Biochemist: The target is UPF0248 protein A7316_03630, from unclassified Candidatus Altiarchaeales: MGKIDFEKEVMEKDALNRIMWDPKLNPDDFEICYADRSELKRVNFSDIRVDGDFMVMGDKIIPVHRIRKIIRKGRVVWDKRRV

The starting binder is a nanobody, numbered sequentially: QVQLVESGGGSVQAGGSLRLSCAASGNIRSIDVVGWFRQAPGKEREGVAALITISGNTYYADSVKGRFTVSLDNAKNTVYLQMNSLKPEDTALYYCAAQKKGTGPISPRPKYWDYWGQGTQVTVSA

Predicted starting complex, target first:
Amino acid sequence: MGKIDFEKEVMEKDALNRIMWDPKLNPDDFEICYADRSELKRVNFSDIRVDGDFMVMGDKIIPVHRIRKIIRKGRVVWDKRRV
Amino acid sequence: QVQLVESGGGSVQAGGSLRLSCAASGNIRSIDVVGWFRQAPGKEREGVAALITISGNTYYADSVKGRFTVSLDNAKNTVYLQMNSLKPEDTALYYCAAQKKGTGPISPRPKYWDYWGQGTQVTVSA
């Protein structure tokens, strides 16, 4: 089994779409770190609904461009600063 | 509760087309994703296509991209799967499925889907 590599996924949306629909990936393994006002927050990918350019979490709607890091099984696999 | 009833299955020769329909009834305002799955004999149920009801955004399995189109008729509360350029490998029992609002990710994994139809058979002969 090879490593999961998101380096070529420049846009946040593309990385999220891969997590959603790549049959080799388990959404339960992923967490999303995003900027919310002045705070950095962390959410399980399984608790969000991605719809185009937005993440829906209950009553909150957060633009995907607010994502700072994507984490798989405790390891960072995508980082906005590496763009 | 939501009920989903598929129709439109049948037999067709390779290269042909079929359109599946899925009529939704009950508390349909409680769902926000609809989609199609399929299961061939001896294989796992796999995701085929999904559509977010409010935005119209769609997702497809790689094996059907360019050949299948999912769509929604809000007036009729009916989800369609247009299947073109059919291949023998598309032979399967096709299921309509839906997710409740605010539940997990859109995924080809069956565990994230709350409502299921009973399926309609599609058979593609060489």

Structural biologist: Every structure and outcome here is computed rather than measured.

Biochemist: In the first trial, is the binder's Asn57Thr an upgrade or a downgrade?

Structural biologist: Neither; it is predicted to be a sideways move, so it is not kept. In CDR2, threonine hydrogen-bonds to target Asp51 just as asparagine does, so either small polar side chain seems to serve. Elsewhere, binder Thr103 loses its hydrogen bonds to target Arg49.

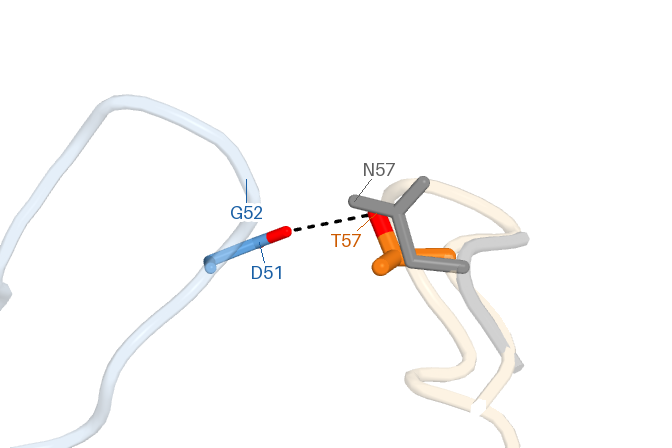
Asn57Thr beside Asp51 and Gly52, with the old side chain gray, the new one orange and target residues blue. The close-ups each come from a single predicted structure, whose polar contacts are dashed; the discussion ignores those that don't recur across predictions.

Biochemist: What would you expect from Ser107Asn, in CDR3?

Structural biologist: Expect roughly unchanged binding. Serine only grazes the target, while asparagine hydrogen-bonds to the backbone of its Met20 and rests against Pro27. Other contacts come and go, including a loss between binder Ile106 and target Trp21, which may cancel the gain. Serine stays.

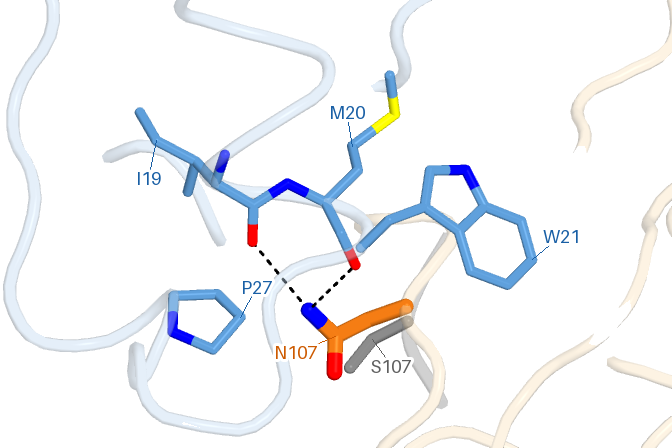
Ser107Asn with target Met20, Trp21 and Pro27.

Biochemist: Is Ser55Ala worth synthesizing if I want tighter binding?

Structural biologist: No, it is predicted to bind worse. This CDR2 serine hydrogen-bonds to target Asp51, and alanine lacks the hydroxyl to do so. The variant has no reliably modelled pose, so blaming that bond is an inference.

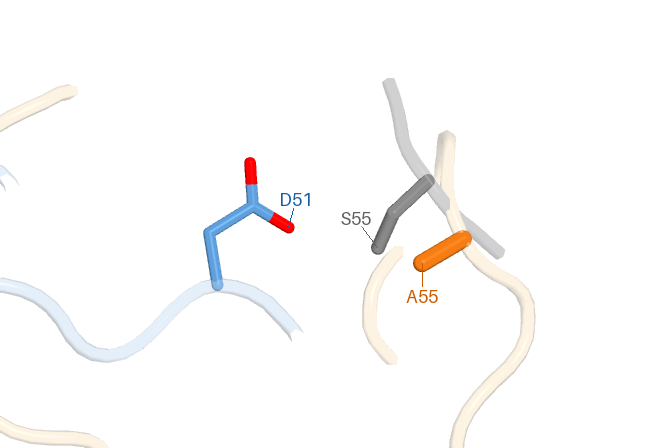
Ser55Ala with target Asp51.

Biochemist: Does Gln99Leu leave affinity intact?

Structural biologist: Predicted affinity actually increases, making this the best design so far. The CDR3 glutamine hydrogen-bonds to target Arg49, whereas leucine packs against it, plausibly because arginine offers a hydrocarbon stem as well as a charge. The backbone of binder Lys100 also gains a hydrogen bond to Arg49, and Ile106 reaches target Met20.

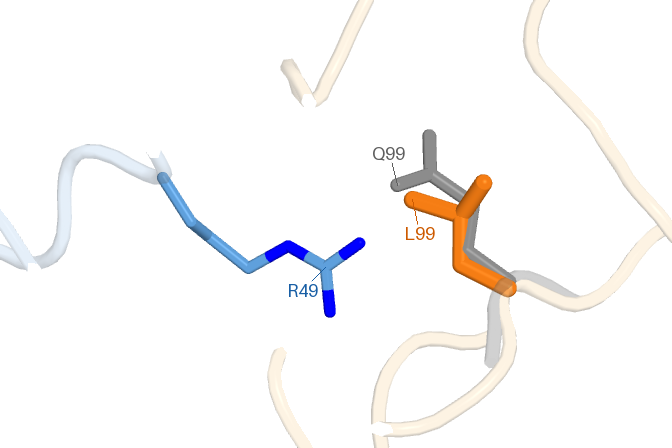
Gln99Leu with target Arg49.

Biochemist: Is binding lower or higher after Gly104Met?

Structural biologist: Lower, in the prediction, so glycine stays. Its backbone hydrogen-bonds to target Arg49, while methionine loses that bond and merely brushes Ser46, Ile48 and Arg49. Binder Ile106 also leaves target Trp21. This stretch of CDR3 may need glycine's small size or flexibility.

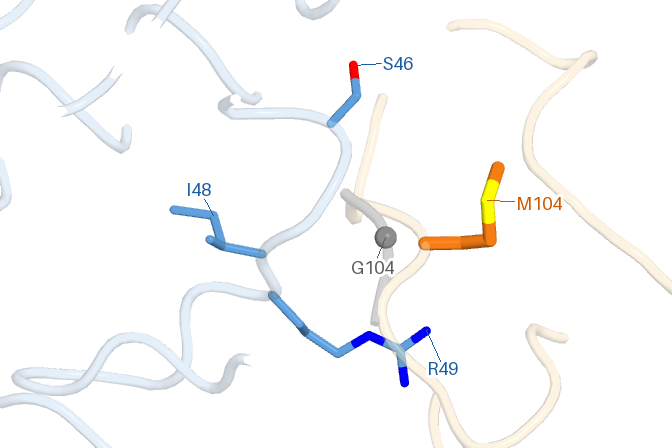
Gly104Met with target Ser46, Ile48 and Arg49.

Biochemist: Are Ile52Val and Tyr59Thr together an upgrade or a downgrade?

Structural biologist: A predicted upgrade, and both CDR2 changes carry forward. Valine packs against target Asp51 as isoleucine does. Threonine gives up tyrosine's contacts with target Met20 and the Val50 backbone, but still packs on Trp21 and hydrogen-bonds to it and Asn17. Binder Asn57, Tyr60 and Ala61 gain contacts too. Smaller side chains may let the surfaces settle closer, though neither change can be credited alone.

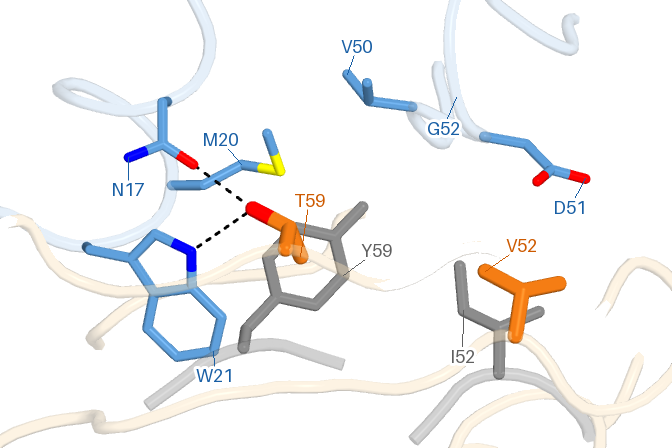
Tyr59Thr and Ile52Val with target Asn17, Met20, Trp21, Val50 and Asp51.

Biochemist: What would you expect from Pro105Ser with Ile106Phe?

Structural biologist: Expect much weaker binding. In CDR3, proline packs against target Phe45 and Ser46; serine adds a backbone hydrogen bond to Ser46 but loses Phe45. Isoleucine touches target Met20, Trp21 and Arg49, while phenylalanine retains only Arg49. Lost hydrophobic packing is a likely cause, and both changes are dropped.

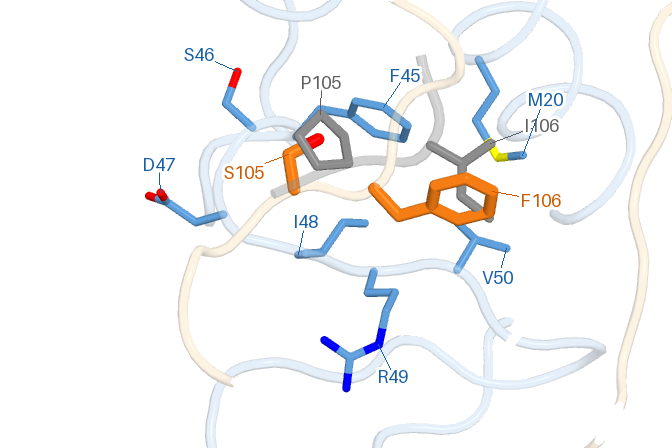
Pro105Ser and Ile106Phe with target Met20, Phe45, Ser46 and Arg49.

Biochemist: Is Pro105Ile alone worth making?

Structural biologist: No, predicted binding is far worse. No trustworthy pose emerges to show what replaces proline's packing on target Phe45 and Ser46. Isoleucine is hydrophobic too, so proline's compact ring or its restraint on the loop may be what matters.

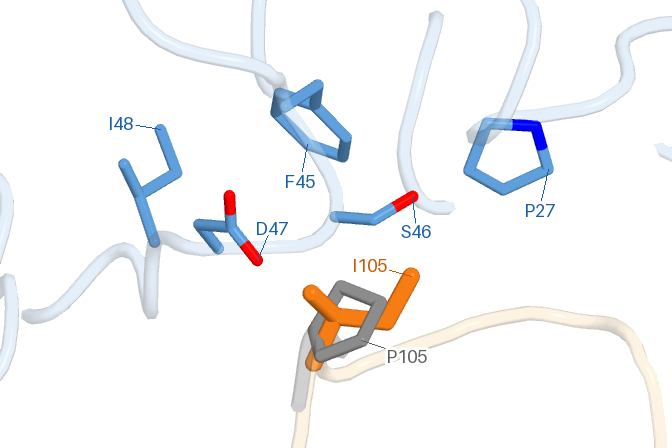
Pro105Ile with target Pro27, Phe45 and Ser46.

Biochemist: Does Pro108Val leave affinity intact?

Structural biologist: Computed affinity rises, and this becomes the best design so far. The CDR3 proline lies against target Met20, Trp21 and Asp22. Valine packs on Trp21 and Pro23 and forms a backbone-to-backbone hydrogen bond with Met20, probably through the amide hydrogen that proline lacks. Binder Arg109 also gains a bond to the target's Pro23 backbone.

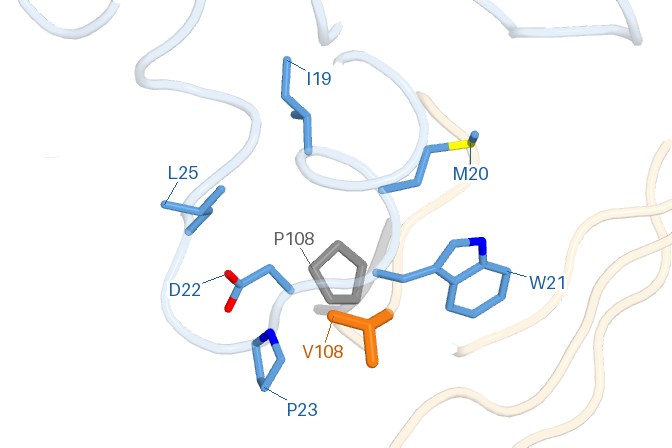
Pro108Val with target Met20, Trp21, Asp22 and Pro23.

Biochemist: Is binding lower or higher after Arg109Gln?

Structural biologist: Essentially the same in the model, so arginine stays. Both side chains hydrogen-bond from CDR3 to the backbone of target Pro23 and Leu25, while packing shifts from Asn26 to Pro27. The positive charge appears dispensable.

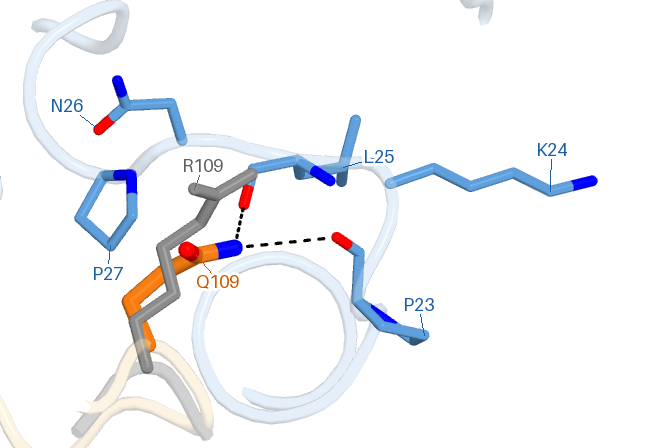
Arg109Gln with target Pro23, Leu25, Asn26 and Pro27.

Biochemist: Is Val33Tyr with Arg109Tyr an upgrade or a downgrade?

Structural biologist: A large predicted downgrade, so neither is kept. In CDR1, Tyr33 retains valine's packing on target Arg49 and adds a hydrogen bond to the Val50 backbone, but binder Leu99, Lys100 and Gly104 all lose Arg49, perhaps through crowding. Tyr109 forfeits arginine's hydrogen bonds and hardly reaches target Pro23. Either change could be responsible.

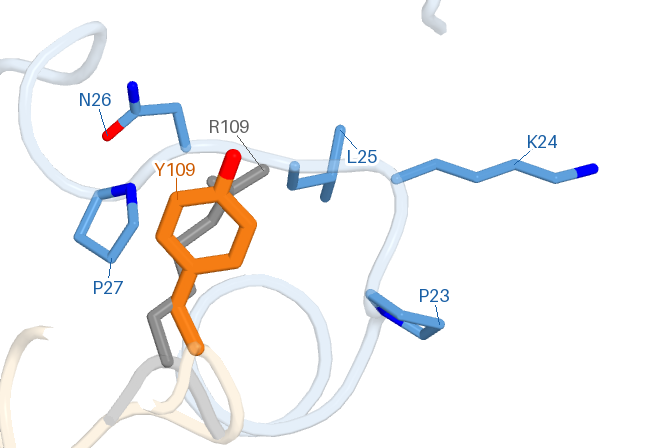
Arg109Tyr with target Pro23, Leu25 and Asn26.

Biochemist: What would you expect from Val52Asn with Leu99Glu?

Structural biologist: Expect much weaker binding, which rules the pair out. Asparagine all but loses valine's contact with target Asp51. Glutamate replaces leucine's packing with a salt bridge to target Arg49, and binder Ile106 loses that arginine. The charge pair apparently cannot make up for the packing lost across these sites.

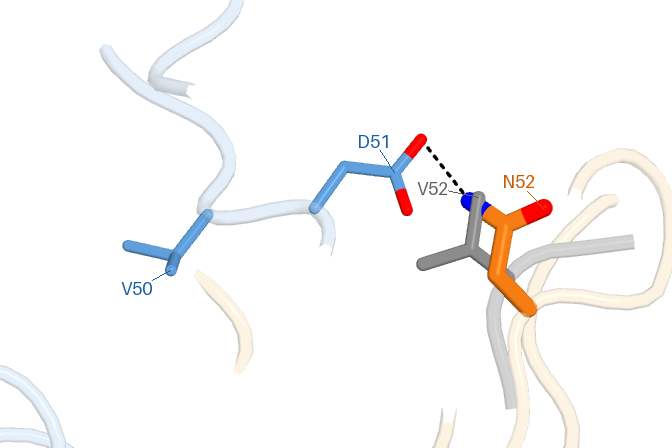
Val52Asn with target Val50 and Asp51.

Biochemist: Is Val34Met with Arg109His worth synthesizing?

Structural biologist: Likely yes; predicted binding improves, and both enter the best design so far. Histidine keeps the hydrogen bond to the target's Leu25 backbone, trading the Pro23 bond and Asn26 contact for packing on Pro23 and Pro27. Binder Tyr112 gains packing on target Asp28. A small ring may suit those prolines. Position 34, in CDR1, has no consistent target contact before or after, but could contribute indirectly.

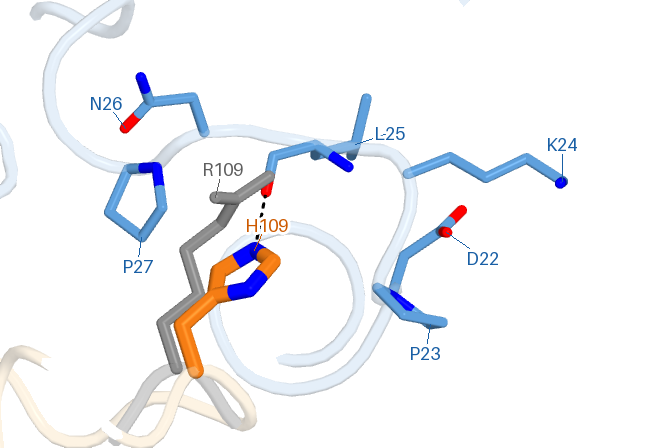
Arg109His with target Pro23, Leu25, Asn26 and Pro27.

Biochemist: Do Leu99Ile and Val108Pro leave affinity intact?

Structural biologist: No, predicted affinity drops sharply, and both are discarded. Isoleucine, branched nearer the backbone than leucine, scarcely meets target Arg49, which binder Lys100 and Ile106 also lose. Proline packs along target Met20 to Pro23 but gives up valine's backbone hydrogen bond. That fits the earlier preference for valine, though both changes may contribute.

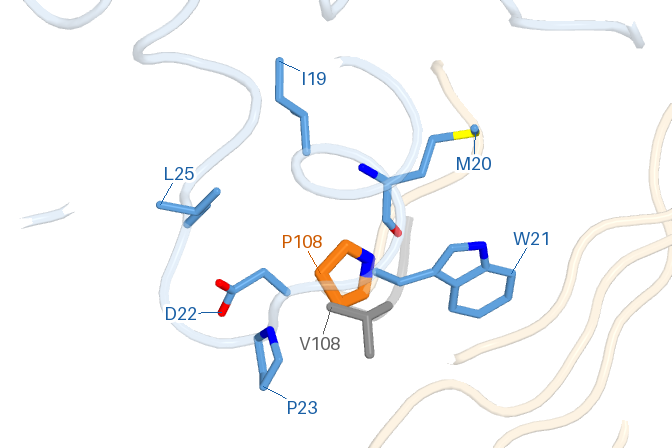
Val108Pro with target Met20, Trp21, Asp22 and Pro23.

Biochemist: Is binding lower or higher after Ala50Leu with His109Arg?

Structural biologist: About level in the prediction, so neither is adopted. In CDR2, leucine packs on target Trp21 as alanine does. Arginine regains the target's Pro23 backbone bond and Asn26 contact, at the cost of histidine's packing on the prolines. A few other contacts shift, and opposing effects could be cancelling.

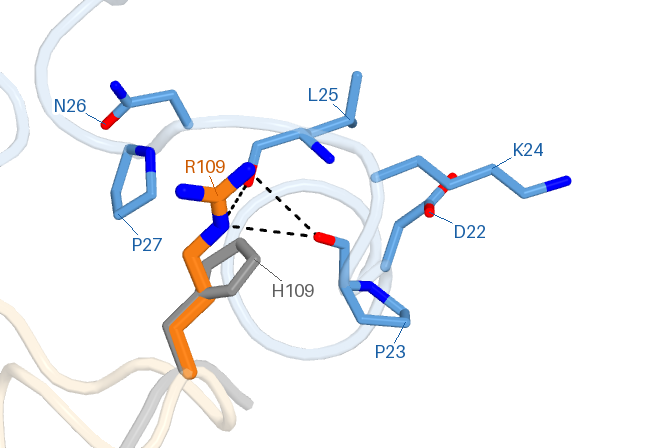
His109Arg with target Pro23, Leu25, Asn26 and Pro27.

Biochemist: Is Val52Leu with Val108Trp an upgrade or a downgrade?

Structural biologist: A steep predicted downgrade; both valines stay. Leucine still touches target Asp51, and tryptophan keeps the Met20 backbone bond and Trp21 packing but loses Pro23. Binder Ala50 and Asn57 lose contact with target Trp21 and Gly52, respectively. Extra bulk may disturb the fit, though these modest losses don't fully explain the drop.

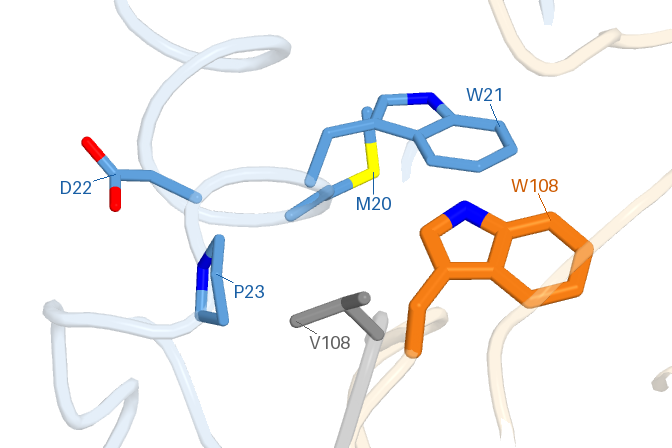
Val108Trp with target Met20, Trp21 and Pro23.

Biochemist: What would you expect from Pro105Lys?

Structural biologist: Expect far weaker binding, so proline remains. The model finds no dependable pose. A flexible, charged chain is presumably a poor substitute for a rigid ring against target Phe45 and Ser46, consistent with the other replacements here.

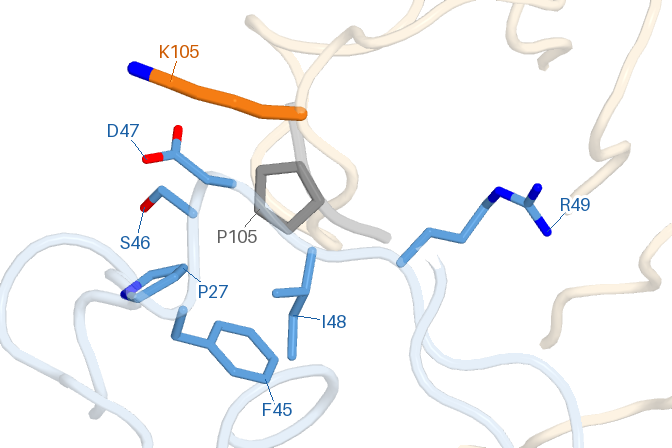
Pro105Lys with target Pro27, Phe45 and Ser46.

Biochemist: Is Tyr112Gln worth making?

Structural biologist: No, it is predicted to bind far worse. This CDR3 tyrosine hydrogen-bonds to target Asn26 and Asp28 and packs on Pro27 and Asp28. Glutamine holds no lasting contact, suggesting that polarity is not enough without the ring's reach and surface.

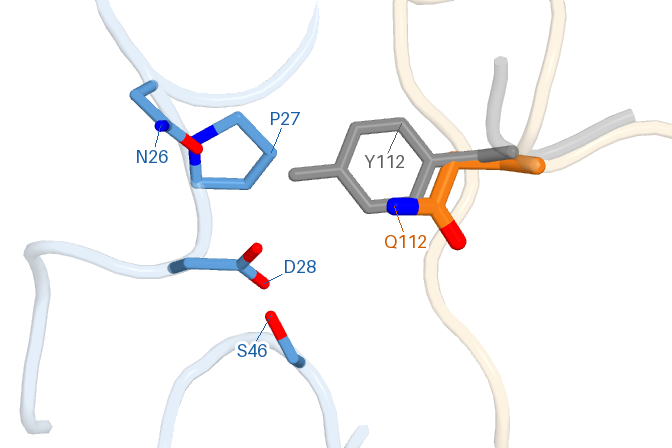
Tyr112Gln with target Asn26, Pro27 and Asp28.

Biochemist: Which design is best overall?

Structural biologist: The one carrying Val34Met, Ile52Val, Tyr59Thr, Gln99Leu, Pro108Val and Arg109His. It has a confidently modelled interface and is predicted to bind far better than the start: QVQLVESGGGSVQAGGSLRLSCAASGNIRSIDVMGWFRQAPGKEREGVAALVTISGNTTYADSVKGRFTVSLDNAKNTVYLQMNSLKPEDTALYYCAALKKGTGPISVHPKYWDYWGQGTQVTVSA

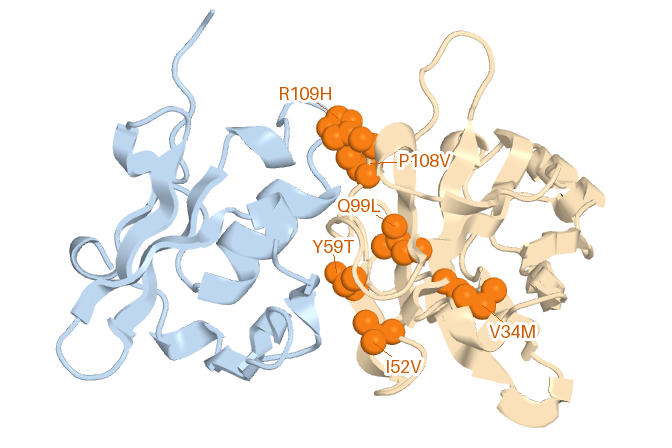
The final complex, target pale blue and binder pale orange, with side chains that differ from the start as orange spheres.

Biochemist: What does this target want from a binder?

Structural biologist: The predictions favor surrounding target Arg49 with a salt bridge from binder Asp32, packing from Val33, Leu99 and Ile106, and backbone hydrogen bonds from Lys100 and Gly104. Target Asp51 suits small hydrogen-bonding side chains at binder positions 55 and 57, with valine at 52. Around target Met20 and Trp21, they favor the binder's Thr59, Ile106 and Val108, whose backbone can donate a hydrogen bond.

Binder Pro105 belongs against target Phe45 and Ser46, and Tyr112 against Asn26 to Asp28, beside the salt bridge from binder Lys111 to Asp28. Position 109 accepts histidine, arginine or glutamine, all of which hydrogen-bond to the target's backbone.

The predictions argue against removing the hydroxyl of binder Ser55 or replacing Gly104, Pro105 or Tyr112. Less certainly, since these come from paired changes, they discourage large aromatics at 33, 106, 108 and 109, asparagine or leucine at 52, and glutamate or isoleucine at 99.